Designing a minibinder against a FAS1-like dehydratase domain

How can a small protein cover an exposed hydrophobic patch that has positive charges around it? Nonpolar side chains need a close fit to exclude water, while arginine and lysine are costly to bury without polar partners. That was the problem posed by this largely helical site on a FAS1-like dehydratase domain-containing protein from a Candidatus Lokiarchaeota archaeon.

Target sequence: MKMDPEEIKKNAEFLINRVSGMEIPGSVRFRCKYKHMVRFAKCFGIEDPKYVGPEESEIIACPAFANAFSAKLYVNMATISFEQDGKKRGFLLDYKKLLHAANEYDWEGCVKIKPGDVLTINGEIGNLWVNEKMRLFGEIFQTVKNQNGELVCKVKSIATIAPGGY

Starting binder, 88 residues: RRRRYRVEVRFFRDDNGDPKAEVDVYDEDGNLLLSVTRNADGDALRVQLPDGVIVSIFVLEDDDGFVVATVVVVNKDGDIDVFNVFFQ

Predicted starting complex, target first:
């Protein structure tokens, strides 16, 4: 990647100033299917009947299942466009270079996720910053509710991308 | 915190139009540790590699055509790297 260092610096400053604290428009829906919940749990070696059955009516999603539904918010982020110097641009130049550095899940006061639940996910962008190598970092917050409007999860993600990808 | 692994995911449709993901896992030195192709139907794979590294892969296309691959790499020391790669 051979982007001009001055262009990289300019893009970072634009994004930090324009995007920090922004609410992500729209909502994302995710349907929690029994077979996917069980397969996900087994993928991590989980055998506890609470997560893997055999009774569909008696299982809940394992906590790691949040990885599957939280990623869908990035589809909404990818549809957002901005104007920089009179020209349209997306959030990032190369989404293939986006890395998901960390997820933190907060289950305090949340109800459990059950088979058949339809989740609604809303997002907000937190702080953006660069490190000394001009790698861009961003905080992304999600609030996840079930079909009854009950809170099931709050998500804090940190995503990162190398210079040239923004 | 520095990642110990690099994961590349290529989403494609096969000759029948079925969604697939090719998942390649590399170590810090750029060596290919694992290359697998998974169906995007909630397919799940858990593999233990020779050095005690465990790779878990879950690939799903949802009802809206959103495709995600969740790849988790646990090294022999118990350090965990999580990768969520998506396509629409």
């Amino acid at each position: 990647m051979k982007m001009d260092p001055e262009e990289i610096k300019k893009n970072a400053e634009f994004l930090i100033n324009r995007v920090s604290g922004m609410e992500i428009p729209g909502s994302v829906r995710f349907r929690c299917k029994y077979k996917h919940m069980v397969r996900f749990a087994k993928c991590f070696g989980i055998e506890d009947p609470k997560y893997v059955g055999p009774e569909e009516s008696e299982i809940i999603a394992c906590p790691a299942f949040a990885n599957a539904f939280s990623a869908k918010l990035y589809v909404n982020m990818a549809t957002i466009s901005f104007e920089q110097d009179g020209k349209k641009r997306g959030f990032l130049l190369d989404y293939k270079k986006l890395l998901h550095a960390a997820n933190e899940y907060d289950w305090e006061g949340c109800v459990k996720i059950k088979p058949g639940d339809v989740l609604t996910i809303n997002g907000e962008i937190g702080n953006l910053w660069v490190n000394e190598k001009m790698r861009l970092f961003g905080e992304i917050f999600q609030t996840v509710k079930n079909q009854n409007g009950e809170l099931v999860c709050k998500v804090k993600s940190i995503a990162t991308i190398a210079p040239g990808g923004y | 915190r520095r990642r110990r692994y690099r994961v590349e995911v290529r989403f494609f449709r096969d000759d029948n139009g079925d969604p697939k993901a090719e998942v390649d896992v590399y170590d810090e030195d750029g060596n290919l540790l694992l290359s697998v192709t998974r169906n995007a139907d909630g397919d799940a794979l858990r593999v233990q590699l020779p050095d005690g590294v465990i790779v878990s892969i879950f690939v799903l296309e949802d009802d809206d055509g959103f495709v995600v691959a969740t790849v988790v790499v646990v090294n022999k020391d118990g350090d965990i790297d999580v990768f969520n790669v998506f396509f629409q």

The structures were computed rather than measured, as was every verdict on whether binding rose, fell or held steady.

The binder initially laid several strands across target F40, C43, F44 and V75, with aspartates near target R31, K33 and K72. Each mutant was made from, and compared with, the incumbent, meaning the best design so far. Replacements are always in the binder, and target residues are labelled as such.

1. R3→M + R46→I + F58→Y + N84→T had a large negative predicted effect. No reliable complex emerged, so only the old contacts offered clues. Binder R3, in a loop, had hydrogen-bonded to the backbone of target H100 and A101, and R46, on strand 4, to that of target F44. Methionine and isoleucine side chains cannot donate such bonds, a plausible cost, though the other replacements may have contributed.

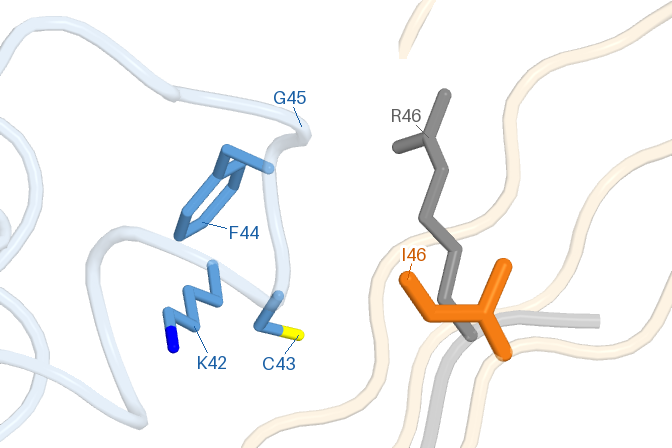
R46→I near target K42, C43, F44 and G45, with the old side chain gray, the new one orange and target residues blue. Throughout, dashed lines are the polar contacts of just the one model drawn; the text counts only contacts that most of the models share.

2. For G42→E + S56→A + T70→I + N84→I, the predicted effect was negative. Binder I70, on strand 6, added target N67 to its contact with target F40, and I84 settled against target N67 and H100. On strand 5, however, A56 lost serine's hydrogen bond to the target C43 backbone, and binder A44 and R46 each gave up some packing. The gains apparently did not cover the losses.

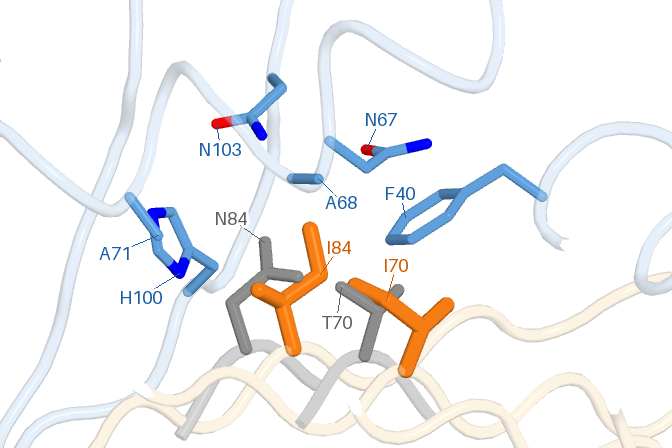
T70→I and N84→I with target F40, N67, A68, A71, H100 and N103.

3. R46→D + S56→T + I57→N + N84→R produced a strongly negative predicted effect, and the binder could not be placed with any certainty. Binder R46 and S56 had both hydrogen-bonded to the backbone around target C43 and F44. A short aspartate would probably be repelled by the carbonyl oxygens that an arginine can engage, although this mutant did not test that separately.

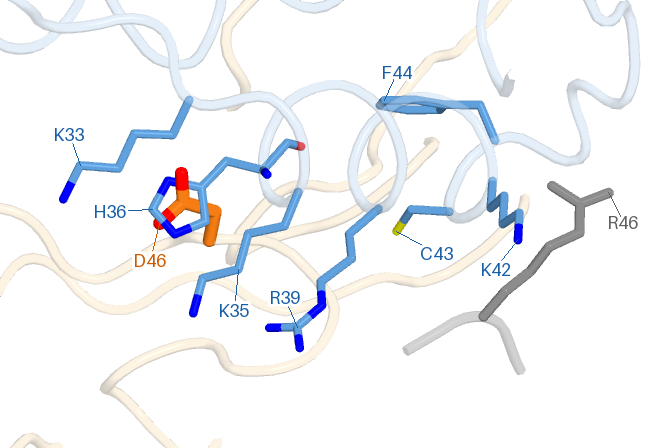
R46→D, overlaid on the incumbent's pose, near target R39, K42, C43 and F44.

4. The predicted effect of I57→Y + V72→F was negative. On strand 6, binder V72 had contacted only target F44, whereas phenylalanine also reached target F40 and C43. Binder Y57, like the isoleucine before it, merely grazed target C43, and binder A44 lost target R39. The contacts did not explain the decline well.

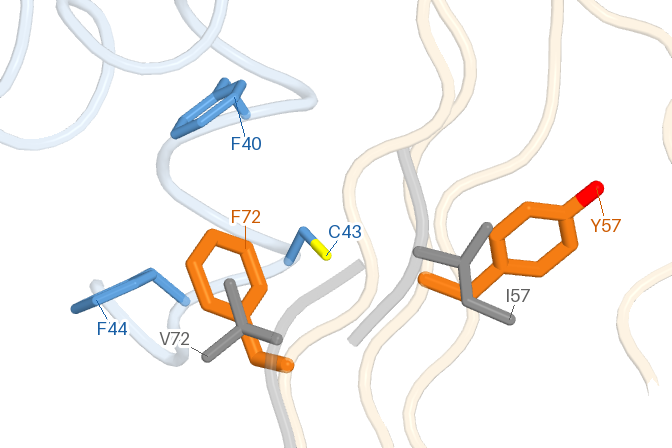
V72→F and I57→Y beside target F40, C43 and F44.

5. T70→I + V72→F had a positive predicted effect, and this mutant became the incumbent. Binder T70 had rested against target F40 alone, while isoleucine also covered target F44, N67 and A68. Binder F72 stayed on target F44. Exchanging a hydroxyl for more hydrocarbon plausibly suited this aromatic patch. Each replacement had already appeared in a losing mutant, so the combination evidently mattered.

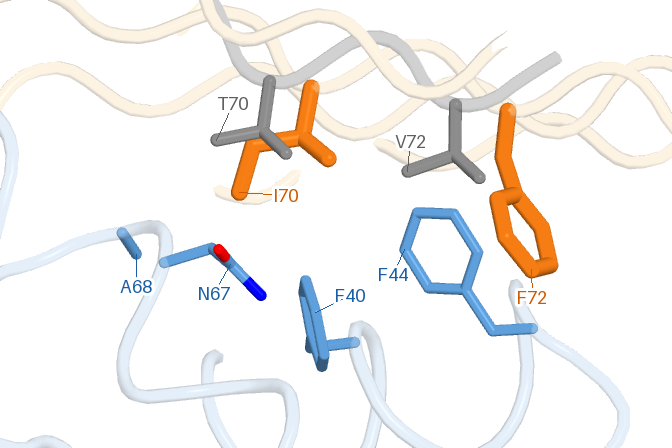
T70→I and V72→F against target F40, F44, N67 and A68.

6. With F66→V + I70→V, the predicted effect was negative. Both strand 6 side chains shrank, and so did their reach. Binder V66 kept target K72 and V75 but lost A71, and binder V70 kept target F40 and N67 but lost F44 and A68. Hydrophobic character alone was apparently not enough without the volume to fill the space.

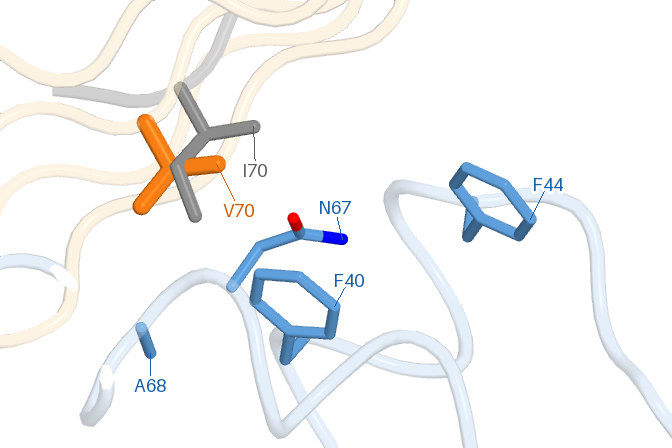
I70→V near target F40, F44, N67 and A68.

7. S56→L + V68→M came out strongly negative in predicted effect. Leucine still lay against target C43 and F44, but without serine's hydrogen bond. Binder V68 had sat on target A68, whereas methionine found no consistent partner. The pose shifted and binder F66 lost target A71 and K72, suggesting that one or both longer side chains did not fit.

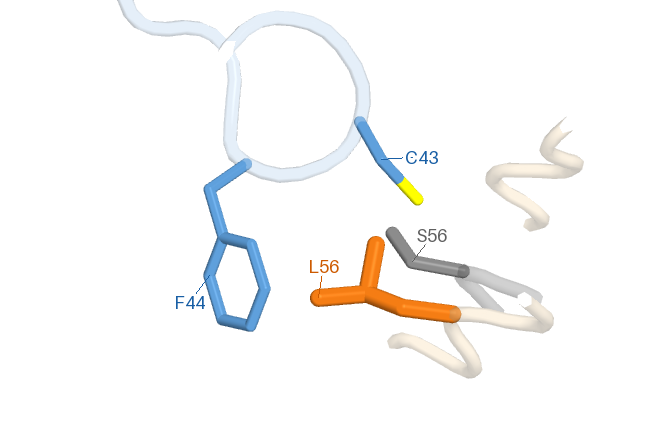
S56→L beside target C43 and F44.

8. A large negative predicted effect followed L45→V + F66→I, which left no dependable model of the complex. Binder L45 had only brushed target C43, but F66 had spanned target A71, K72 and V75. A branched isoleucine may be a poor substitute for that broad ring, though the change at 45 could also have disturbed the binder's own strand.

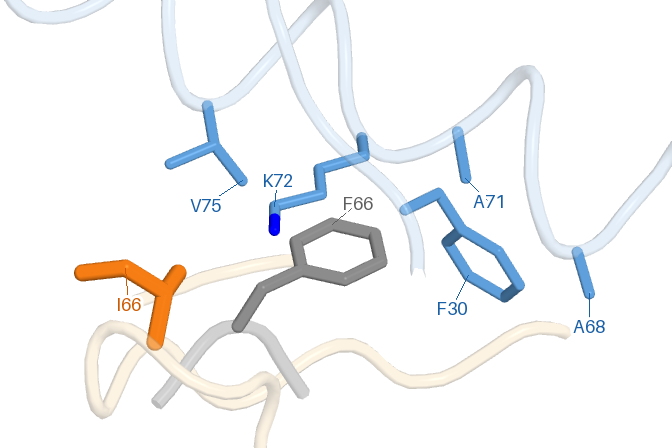
F66→I with target F30, A68, A71, K72 and V75.

9. The predicted effect of S56→A + F87→H was neutral, and neither replacement was carried forward from this mutant. Alanine kept contact with target C43 without the hydrogen bond, and histidine, on strand 7, lost phenylalanine's contacts with target A71 and Y74. Meanwhile binder D41 gained a salt bridge to target K35 and a hydrogen bond to target H36, which may have compensated.

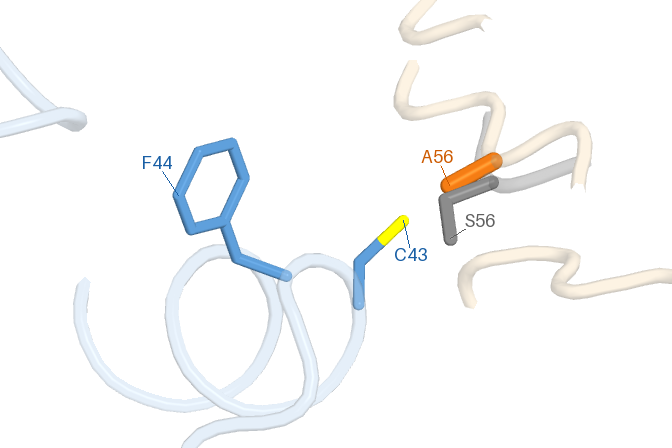
S56→A next to target C43 and F44.

10. For D41→G + F66→L, the predicted effect was strongly negative, and the binding mode was left unresolved. Binder D41 had bonded to target R39 through its backbone, which glycine could do in principle, but glycine also removes a charge and loosens a loop. Leucine offered a smaller surface than phenylalanine to target A71, K72 and V75. Either change could have been responsible.

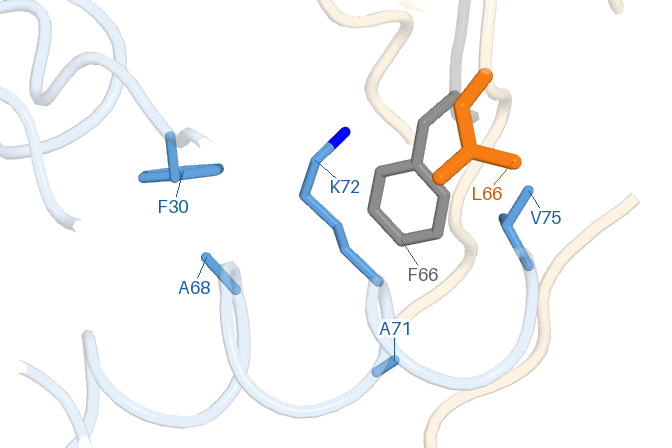
F66→L among target F30, A68, A71, K72 and V75.

11. R46→L + I70→P gave a large negative predicted effect. Leucine lost the arginine's hydrogen bond, which in this incumbent went to the target C43 backbone. Proline retained only target N67 from isoleucine's broad footprint, and the binder changed position. Proline lacks the backbone NH used in strand pairing, so it may have distorted strand 6 too.

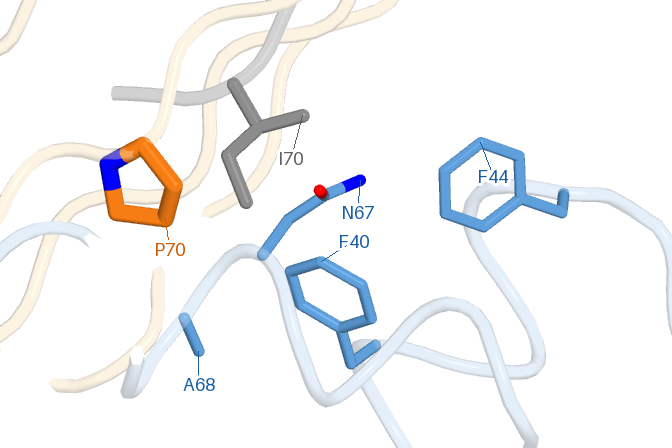
I70→P near target F40, F44, N67 and A68.

12. For G42→E + S56→A + F58→Y + V82→L, the predicted effect was positive, and all four passed into the new incumbent. On strand 5, binder Y58 kept the ring's contacts with target H36, R39 and F40 and added C43, which A56 also touched. Binder E42 only skimmed target R39 and L82 had no lasting target contact, but binder D41 formed salt bridges with target K35 and R39, and D43 with target R39. Better charge pairing may have outweighed the loss of hydrogen bonds at 41 and 56 and of some I70 packing.

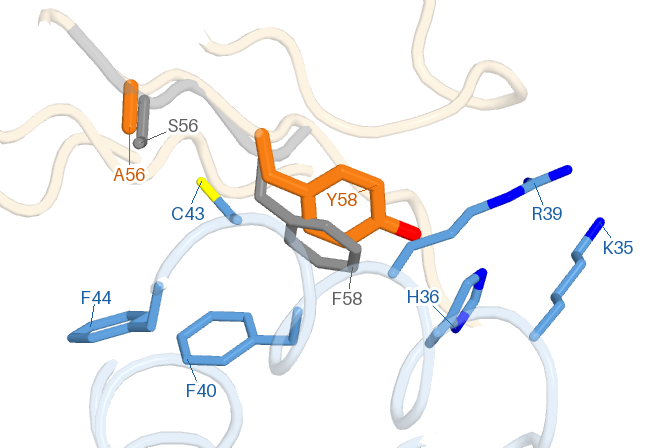
F58→Y and S56→A with target K35, H36, R39, F40, C43 and F44.

13. R1→S + F72→L had a positive predicted effect and supplied the next incumbent. Neither residue at position 1 engaged the target consistently. Leucine at 72 contacted target C43 and F44 just as phenylalanine had, while binder I70 and I80 gained contact with target F44. The smaller side chain perhaps let its neighbours close in, though removing a positive charge might also have helped against this basic site.

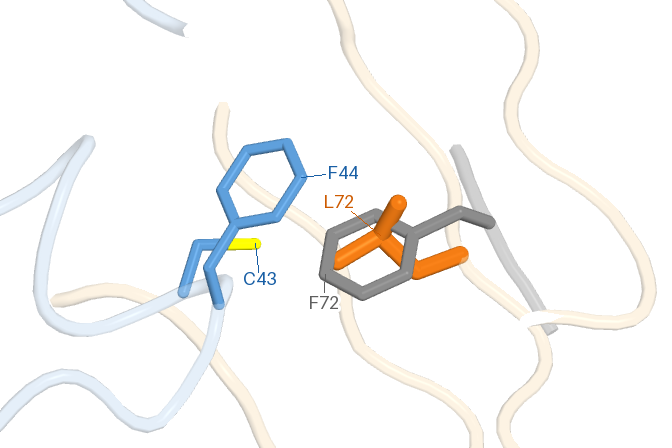
F72→L against target C43 and F44.

14. The predicted effect of D41→G + R46→K was large and negative, with no credible docking arrangement. Glycine removed the carboxylate that had paired with target K35. Lysine kept the charge at 46 but not the flat guanidinium group of arginine, which had hydrogen-bonded to the target C43 backbone and lain against target G45. Since D41→G was also in mutant 10, lysine could not be blamed alone.

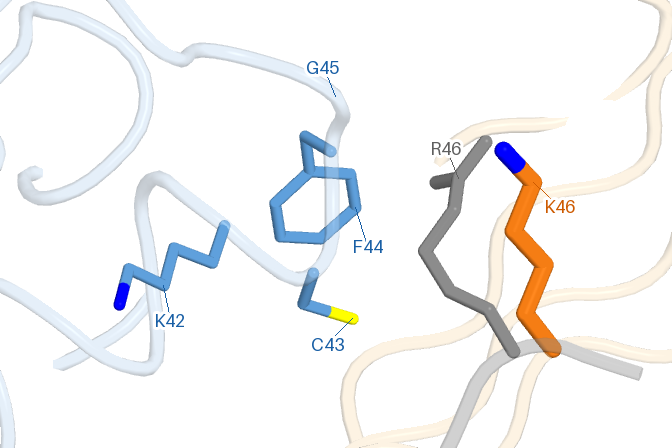
R46→K near target K42, C43, F44 and G45.

15. D43→G + A44→G + E61→Y + I80→T was strongly negative in its predicted effect, and its placement on the target was uncertain. Binder D43 had paired with target R39, A44 had touched target C43, and I80 had covered target F44. Adjacent glycines probably made the loop floppier as well as stripping its side chains, and threonine offered the aromatic ring less nonpolar surface.

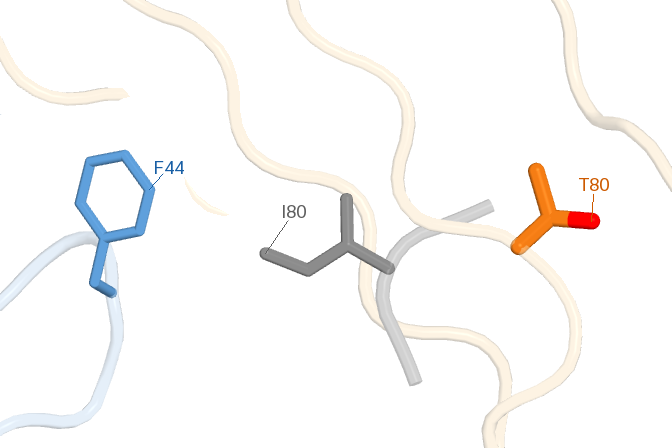
I80→T, overlaid on the incumbent's pose, beside target F44.

16. With D43→A + F83→W, the predicted effect was again large and negative. Alanine lost the salt bridge to target R39. On strand 7, tryptophan kept phenylalanine's contact with target N67 but not F44, and binder L72 lost target C43. The larger ring may have fitted poorly, but its cost could not be separated from that of the lost charge.

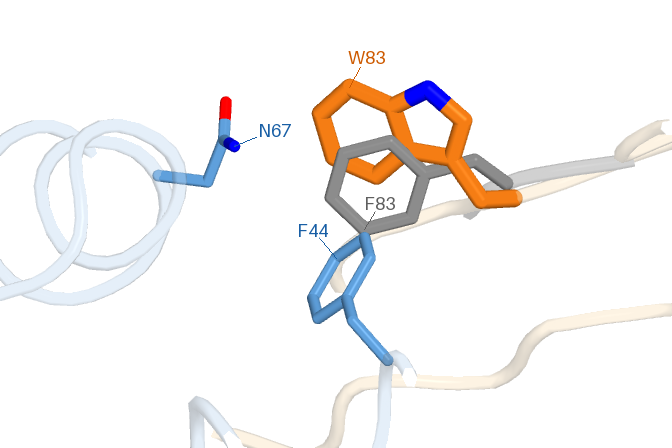
F83→W with target F44 and N67.

17. D41→E + D43→W + D63→Q + D64→W had a strongly negative predicted effect and yielded no trustworthy complex. These loop aspartates had all formed salt bridges: binder D41 with target K35, D43 with target R39, D63 with target R31 and K33, and D64 with target K72. Only position 41 stayed acidic, so weaker charge complementarity was a likely cause, perhaps compounded by the bulky tryptophans.

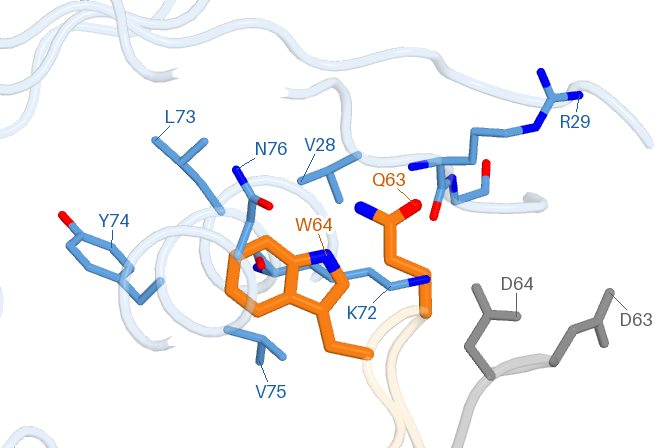
D64→W and D63→Q, overlaid on the incumbent's pose, near target R29, F30, K72 and V75.

18. Y58→F + V68→I + I70→T + D79→E led to a large negative predicted effect. Binder F58 kept tyrosine's partners and added target H36, I68 stayed on target A68, and position 79 remained without a regular partner. The clearest loss was at 70, where threonine held target F40 but not C43 or F44. The salt bridge from binder D41 to target K35 also disappeared. Thinner hydrophobic coverage was a plausible, though not isolated, cause.

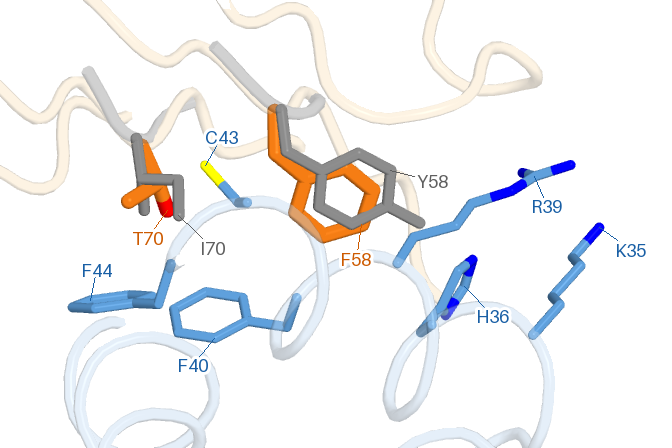
Y58→F and I70→T with target K35, H36, R39, F40, C43 and F44.

The best design overall was mutant 13, which was predicted to bind far better than the start and had a confidently modelled interface. It carried R1→S + G42→E + S56→A + F58→Y + T70→I + V72→L + V82→L.

Final sequence: SRRRYRVEVRFFRDDNGDPKAEVDVYDEDGNLLLSVTRNADEDALRVQLPDGVIVAIYVLEDDDGFVVAIVLVVNKDGDIDLFNVFFQ

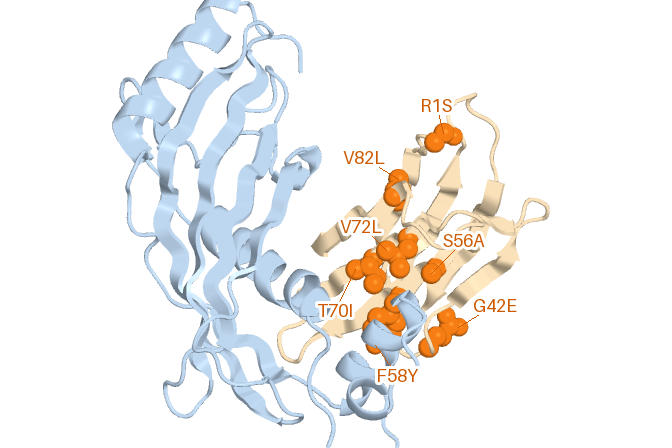
The whole final complex, with the target pale blue, the binder pale orange and side chains that differ from the start as orange spheres.

Since every mutant combined replacements, preferences at single positions remained inferences. The predictions favored a closely fitted hydrophobic centre over target F40, C43 and F44, made of binder Y58, isoleucine at 70 and leucine at 72, supported by I80 and F83. They favored small side chains at binder 56, facing target C43, and at 68, facing target A68. Further along, they favored phenylalanine at binder 66 to span target F30, A71, K72 and V75.

Around that centre, the predictions favored acidic loops: binder D41 and D43 for target K35 and R39, D63 for target R31 and K33, and D62 and D64 for target K72. They also favored keeping binder R46 as a hydrogen-bond donor to the target backbone, since every mutant that replaced it, even with lysine, fared far worse. The changes to avoid, on these predictions, were removing loop carboxylates, substituting an aliphatic residue for F66, shrinking I70 or turning it into proline, and adding bulk at 56, 68 or 83.